# Designing an antibody Fv against p53 and DNA damage-regulated protein 1

The target is p53 and DNA damage-regulated protein 1 from Calanoida: MESNEVLLLLQGLETAGEKVLTIRQEVVDLDRRRNSNREAIRSLKNMSKVKDMSSEKVWIAVGNTFLHIPFTLAEERLEQDQKALDISINKLRSRLKDRVNDLRDIEGKKELQGFGLKALDRHELEMVHQTIQSNIPQTKKFDANQF

The starting Fv, numbered sequentially along each chain: VH: QVQLVQSGAEVKKPGSSVKVSCKASGGSISNLAISWVRQAPGQGLEWMGWILQIFGLTNYAQKFQGRVIITADESSNTAYMELNSLKSEDTAVYYCAKADYYKSGNIIRPLRGGFDIWGQGTMVTVSS VL: DIVLTQTPLSLPVSLGDQASISCRSSQSLVSSSALDRFHWYLQKPGQSPKLLIYKVSNRASGVPDRFSGSGSGTDFTLKISRVEAEDLGVYFCSQDTPDDKVTFGAGTKLELK

A model of the two together, with the target as the first chain:
Amino acid sequence: MESNEVLLLLQGLETAGEKVLTIRQEVVDLDRRRNSNREAIRSLKNMSKVKDMSSEKVWIAVGNTFLHIPFTLAEERLEQDQKALDISINKLRSRLKDRVNDLRDIEGKKELQGFGLKALDRHELEMVHQTIQSNIPQTKKFDANQF
Amino acid sequence: QVQLVQSGAEVKKPGSSVKVSCKASGGSISNLAISWVRQAPGQGLEWMGWILQIFGLTNYAQKFQGRVIITADESSNTAYMELNSLKSEDTAVYYCAKADYYKSGNIIRPLRGGFDIWGQGTMVTVSS
Amino acid sequence: DIVLTQTPLSLPVSLGDQASISCRSSQSLVSSSALDRFHWYLQKPGQSPKLLIYKVSNRASGVPDRFSGSGSGTDFTLKISRVEAEDLGVYFCSQDTPDDKVTFGAGTKLELK
């Protein structure tokens, strides 16, 4: 009875935490692309200051695809991708805020139930997380055991 | 110092295929723009195509498009040129050669500065 | 495709002569990015080609200063101020603009009279 309630709470924490980590990784990946695009746009502009590139083609990575396109079109395509990345990163950061709030709500339920997990410290949560793998029984600061 | 060593001479019949290898030492084949250039007896140089394996890019001369396949294998540090549907006109010495490439962010420009290292050449004879 | 036309196709010389080899492009190579893509090679008898001059006028490593390259637009020139026996062979010009596809001139054979 009580162990079923603890199991459901801990599964909820794990699910919410995984969603937060997934979105954070997506933001990191898109930000890396945005930085690479910024470097490429700067390089194209510097090339055009030093050399007449108007008749040249370049190979350019956009996402996971390489394009062999005129120099002038490459700059336009990178700037378009930069705008799309800005929009996507902003949307993901908004979703991240929502998922962090979901996690906080679950942690608040944990404290109201009197498990004392305010602080189930990170060690205790990790111990409980490992225990869910092997059957039951899950952490931050205990709980005594009590729970 | 990069070096390129090619496979030995081959005699082929018309309609068959040949696959010439080009092994790099002193550098990774994946980080080089490798071109294939052929020379018929007593004739000039004819570029066939290049590969830049680190980005999975290939570029072929229009004359050879559809007949030539250029590949590279990082584990053996070797590039390959396969020419299909051989004719007597394909009798030539086949060279591999490397050039540097330029990369800044997402922009790639192969063939920077010309072909500074060449293989020793591979004679391919196509005769009936 | 850009066609490179070399003249002469054969250049008989005596050792110590000056030599001049011309390469004419079917399209004008005036931009600095197009000039960066123009090169000269030397193929000595029985050997692979070797890079001689890159980007119009820059000598490759180990190339003596008796070799010089110049040109722009449609006309490019390789000069040898004093021909030595090791300079004999076939000289090729090349370019790879704008689509990273390479074309070569037909070659100029530098040979003894």

All structures and binding effects described here are computed predictions, not measurements.

## CDR-L1 and CDR-H2

Does light-chain S32P+S33T weaken predicted binding? The starting design cannot be placed reliably on the target, so neither serine has known partners. Yes, it does. The mutant's placement is also uncertain, leaving no contacts to explain why.

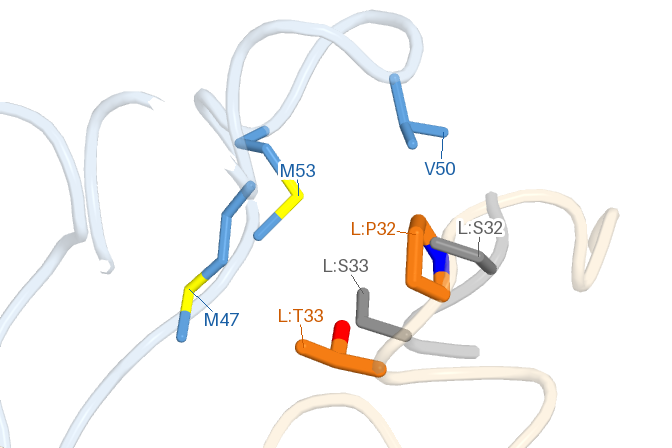
Light-chain S32P+S33T near target M47, V50 and M53, with the old binder overlaid on the new pose, old side chains gray, new ones orange and target residues blue. Each close-up shows one of several predicted models, with close polar atoms joined by dashes; the text goes by what most predictions agree on, which may be fewer bonds.

Before heavy-chain W50P+F55S goes on an order sheet, is it expected to hurt binding? Again, the old residues have no dependable contacts. Yes, predicted binding suffers. The pose stays unresolved, though losing two aromatic rings or stiffening the backbone with proline could be costly.

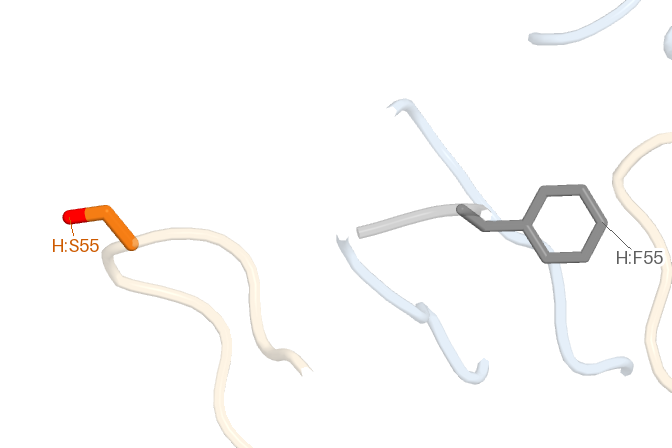
Heavy-chain F55S, with the old binder overlaid on the new pose and no target residue near enough to draw.

Is binding gained or reduced with heavy-chain N59M, where the asparagine's partners are likewise unknown? Gained, by prediction, and this mutant becomes the running best. A credible pose appears, with methionine against target W59. A flexible, nonpolar side chain probably suits that indole ring better than an amide.

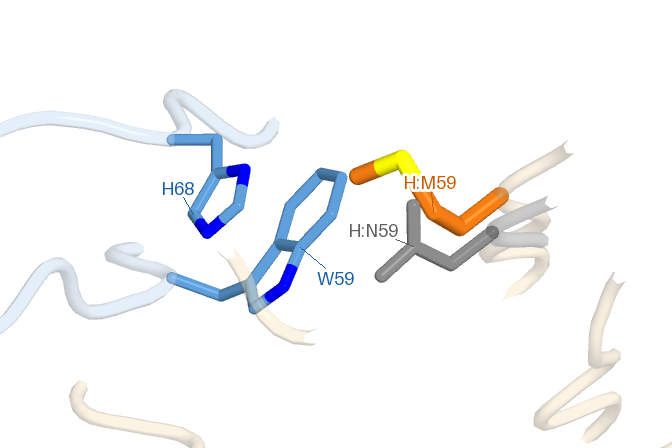
Heavy-chain N59M beside target W59 and H68.

## The light-chain loops and CDR-H3

Does light-chain D36N+P98G weaken binding? The aspartate forms a salt bridge with target K51, while the proline touches target E56 and shares a backbone hydrogen bond with target K57. Yes, predicted binding weakens. Glycine keeps the backbone bond, but asparagine finds no lasting partner. Lost charge or a looser loop could be responsible.

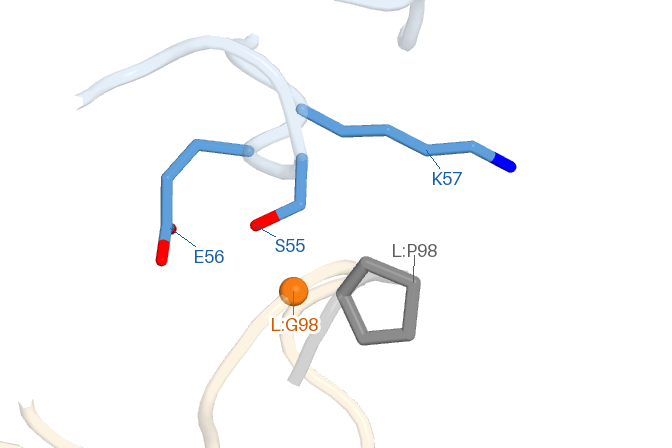
Light-chain P98G beside target S55, E56 and K57.

Would heavy-chain G105S hurt binding, replacing a glycine that only grazes target S36? No, it is predicted to help, and it joins the running best. Serine rests on target A40 and hydrogen-bonds to the backbone of target S36 and A40. Heavy-chain Y102 also gains contacts with target F142, D143 and Q146. Some neighboring contacts disappear, but the hydroxyl plausibly anchors the loop against the helix.

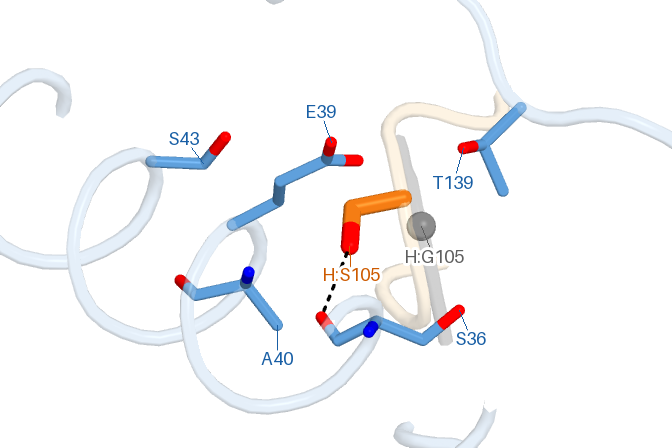
Heavy-chain G105S near target S36, E39, A40 and S43, with the old binder overlaid on the new pose.

Is binding gained or reduced with heavy-chain I108V? The isoleucine lies against target F66 and pairs its backbone with that of target W59. Predicted binding is gained, and valine is carried forward. Both interactions persist, so the contacts do not explain the improvement.

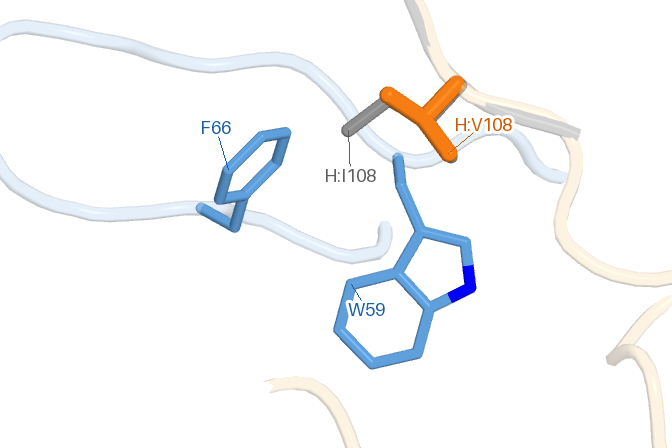
Heavy-chain I108V beside target W59 and F66.

## Around the target's K51–K57 stretch

Does heavy-chain V108I + light-chain S33E weaken binding? The valine meets target W59 and F66, and the serine touches target M53 and E56. Yes, in the prediction it does. Isoleucine keeps valine's contacts, while glutamate bridges to target K51 but approaches the negative target E56. Repulsion may contribute, although the previous mutant already shows isoleucine to be less favorable.

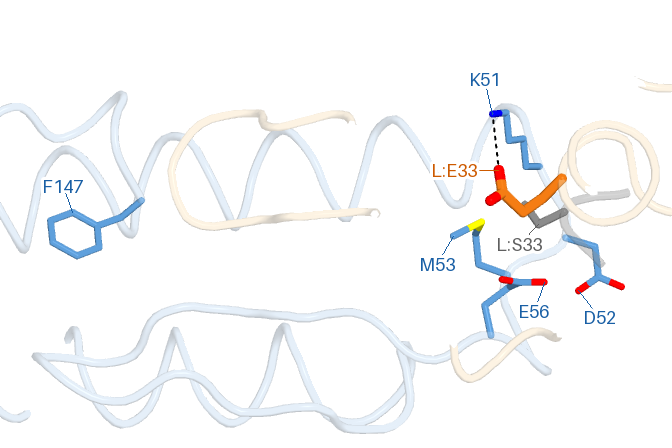
Light-chain S33E among target K51, D52, M53 and E56.

Before light-chain S32K is ordered, should we expect it to hurt binding? The serine only brushes target K51 and D52. Yes, predicted binding suffers. The new lysine lies against target K51, and the two positive charges probably repel.

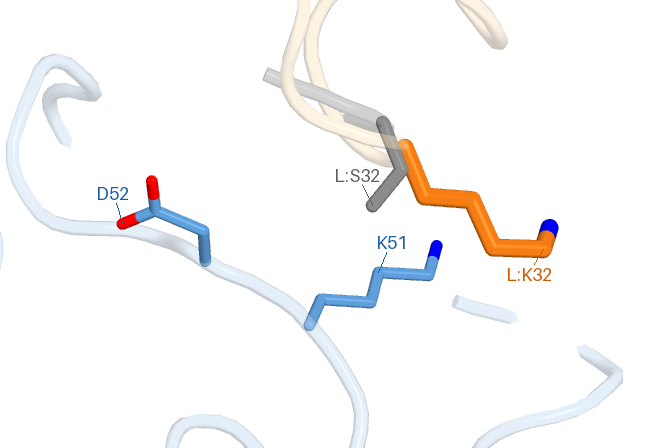
Light-chain S32K beside target K51 and D52.

Is binding gained or reduced with light-chain S33R, replacing the serine that touches target M53 and E56? Reduced, by prediction. Arginine keeps target M53 and forms a salt bridge with target E56, but light-chain S31 loses its contact with target D52. Mutants with either charge here fare worse, which suggests that size may matter more.

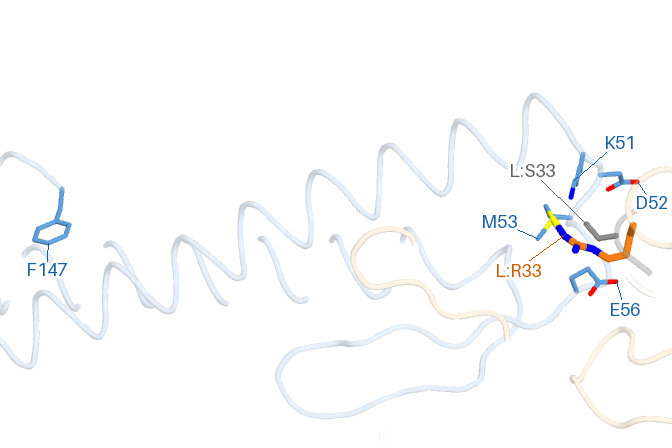
Light-chain S33R among target K51, D52, M53 and E56.

Does light-chain P98Q weaken binding? This CDR-L3 proline shares a backbone hydrogen bond with target K57. Yes, modelled binding falls. Glutamine makes no stable contact, and light-chain T97 loses its hydrogen bond to target E56. Proline may hold the loop in shape, which would also fit the earlier glycine-containing mutant.

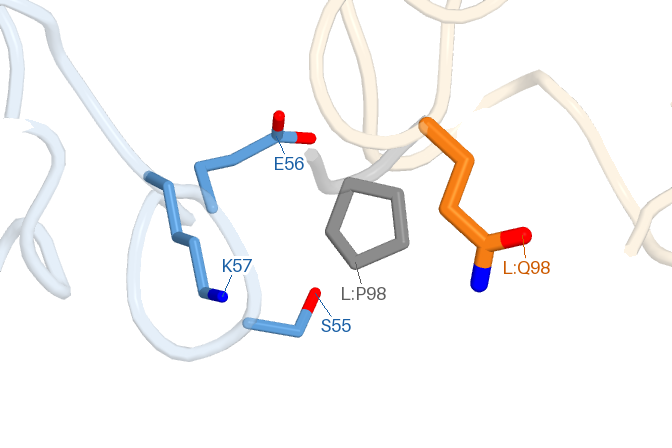
Light-chain P98Q beside target S55, E56 and K57.

## CDR-H3 and neighboring CDR-L1

Would heavy-chain R109Y hurt binding, given that the arginine bridges to target E56 and leans on target F147? No, it is predicted to be essentially neutral, and the running best stays. Tyrosine hydrogen-bonds to target E56 and touches target M53 and F147, perhaps offsetting the lost salt bridge.

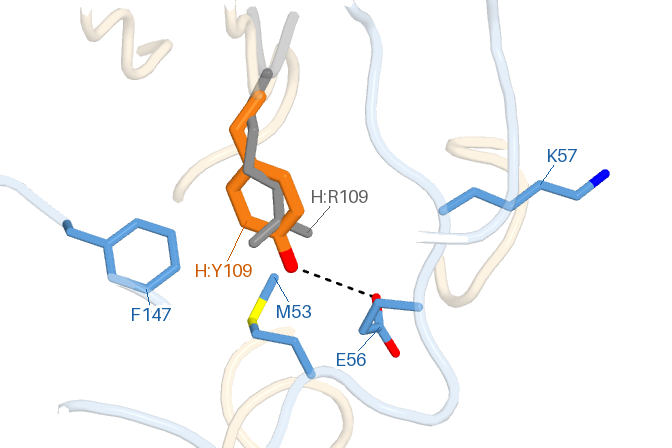
Heavy-chain R109Y among target M53, E56, K57 and F147.

Is binding gained or reduced with heavy-chain S104R? The serine hydrogen-bonds to target S43 and to the backbone of target F142, against which it also rests. Neither: predicted binding is about unchanged, and serine stays. Arginine merely lies against target S43, so those hydrogen bonds may be dispensable.

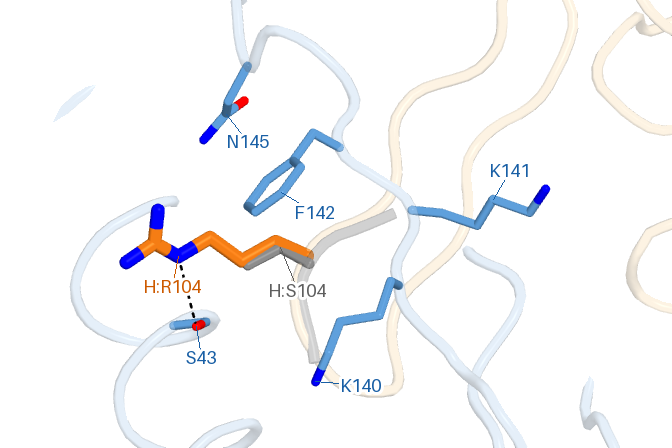
Heavy-chain S104R near target S43, K140, K141 and F142.

Does heavy-chain R109L + light-chain S31G weaken binding? The arginine engages target E56 and F147, while the serine touches target D52 and hydrogen-bonds to target S55. No, it strengthens predicted binding, and both replacements enter the running best. Leucine nestles against target V58 and F147, glycine scarcely reaches target D52, and heavy-chain I107 picks up target I60. Better nonpolar packing or a more pliable CDR-L1 could explain this, but neither replacement is tested alone.

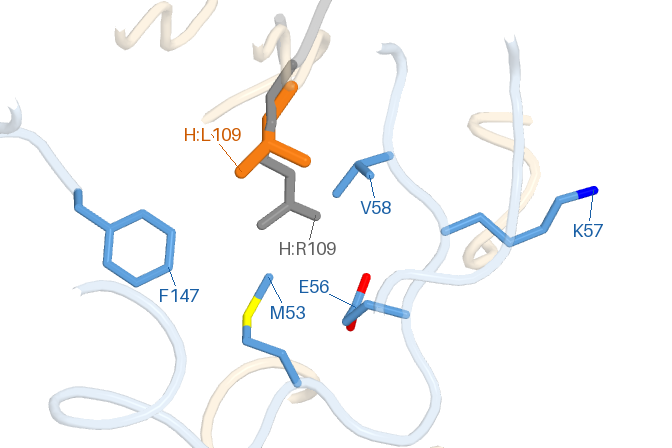
Heavy-chain R109L among target M53, E56, V58 and F147.

Before heavy-chain R112D goes on the order sheet, does it hurt binding? The arginine sits near target K51, another positive charge. Yes, predicted binding suffers greatly. Aspartate finds no steady partner, and heavy-chain Y102 loses target F142, D143 and Q146. The arginine may support the loop's shape in a way that outweighs local repulsion.

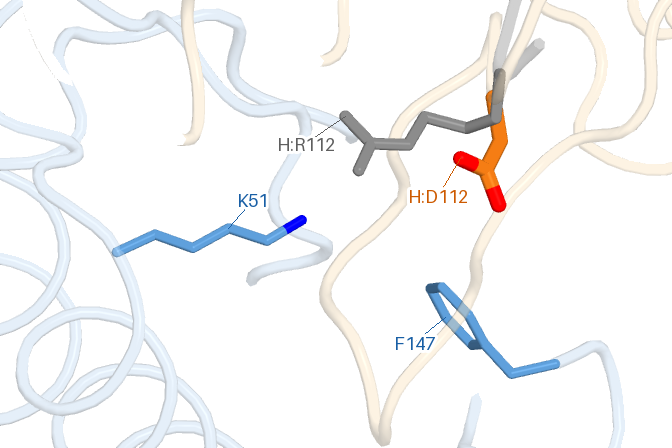
Heavy-chain R112D with target K51 and F147.

Is binding gained or reduced with heavy-chain Y102F? The tyrosine touches target M47, F142, Q146 and F147 and hydrogen-bonds to the backbone of target D143. Neither: computed binding is about the same, and tyrosine stays. Phenylalanine retains only target M47, which suggests that the tyrosine's lost contacts do not by themselves explain the previous mutant's large drop.

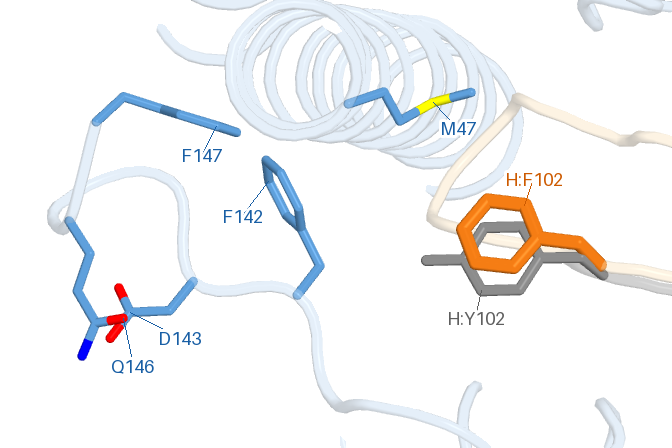
Heavy-chain Y102F among target M47, F142, D143, Q146 and F147.

Does light-chain V30K weaken binding, where the valine just skims target S55? No, predicted binding looks unaffected, and valine stays. Lysine makes equally little contact, probably because this position lies at the rim of the interface.

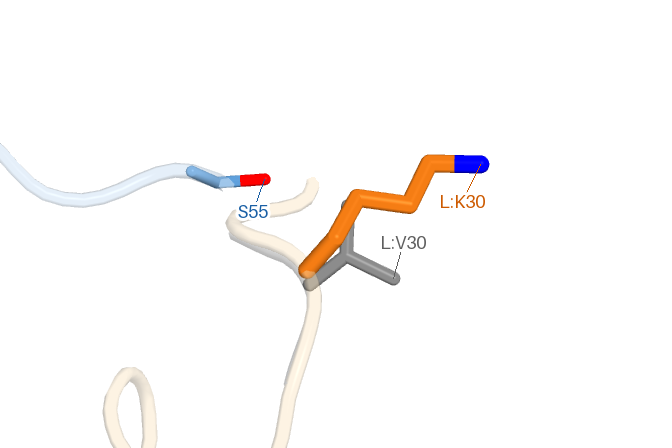
Light-chain V30K near target S55.

## The whole interface

The best design overall carries heavy-chain N59M+G105S+I108V+R109L and light-chain S31G. It is predicted to bind far better than the starting design, with a confidently modelled interface.

Its sequence is: VH: QVQLVQSGAEVKKPGSSVKVSCKASGGSISNLAISWVRQAPGQGLEWMGWILQIFGLTMYAQKFQGRVIITADESSNTAYMELNSLKSEDTAVYYCAKADYYKSSNIVLPLRGGFDIWGQGTMVTVSS VL: DIVLTQTPLSLPVSLGDQASISCRSSQSLVGSSALDRFHWYLQKPGQSPKLLIYKVSNRASGVPDRFSGSGSGTDFTLKISRVEAEDLGVYFCSQDTPDDKVTFGAGTKLELK

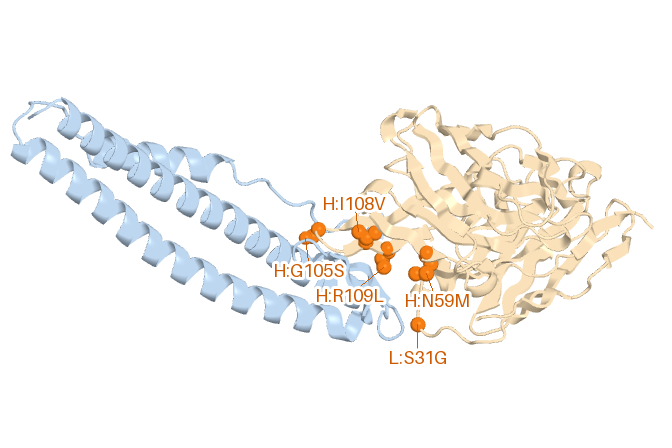
The whole final complex, with the target pale blue, the binder pale orange and side chains that differ from the start as orange spheres.

What does this target want from a binder? The predictions favor nonpolar cover for its strands. Heavy-chain W50, F55, L57, M59, V108 and P110 gather around target W59 and F66, with methionine preferred over asparagine at 59 and valine over isoleucine at 108. Heavy-chain I107 spans the target's helix and strand, while heavy-chain L109, favored together with light-chain G31, meets target V58 and F147.

Along the helix, the predictions favor small polar residues: heavy-chain S105 bonds to the backbone of target S36 and A40, and heavy-chain N106 to target N37. The light chain supplies complementary charges, pairing its D36, R37 and D99 with target K51, E56 and K57, respectively.

Heavy-chain 102 and 104 and light-chain 30 each tolerate the one replacement tried. The predictions argue against long charged side chains at light-chain 32 and 33, against giving up light-chain P98, and most strongly against aspartate in place of heavy-chain R112, however inviting the nearby target lysine makes it look.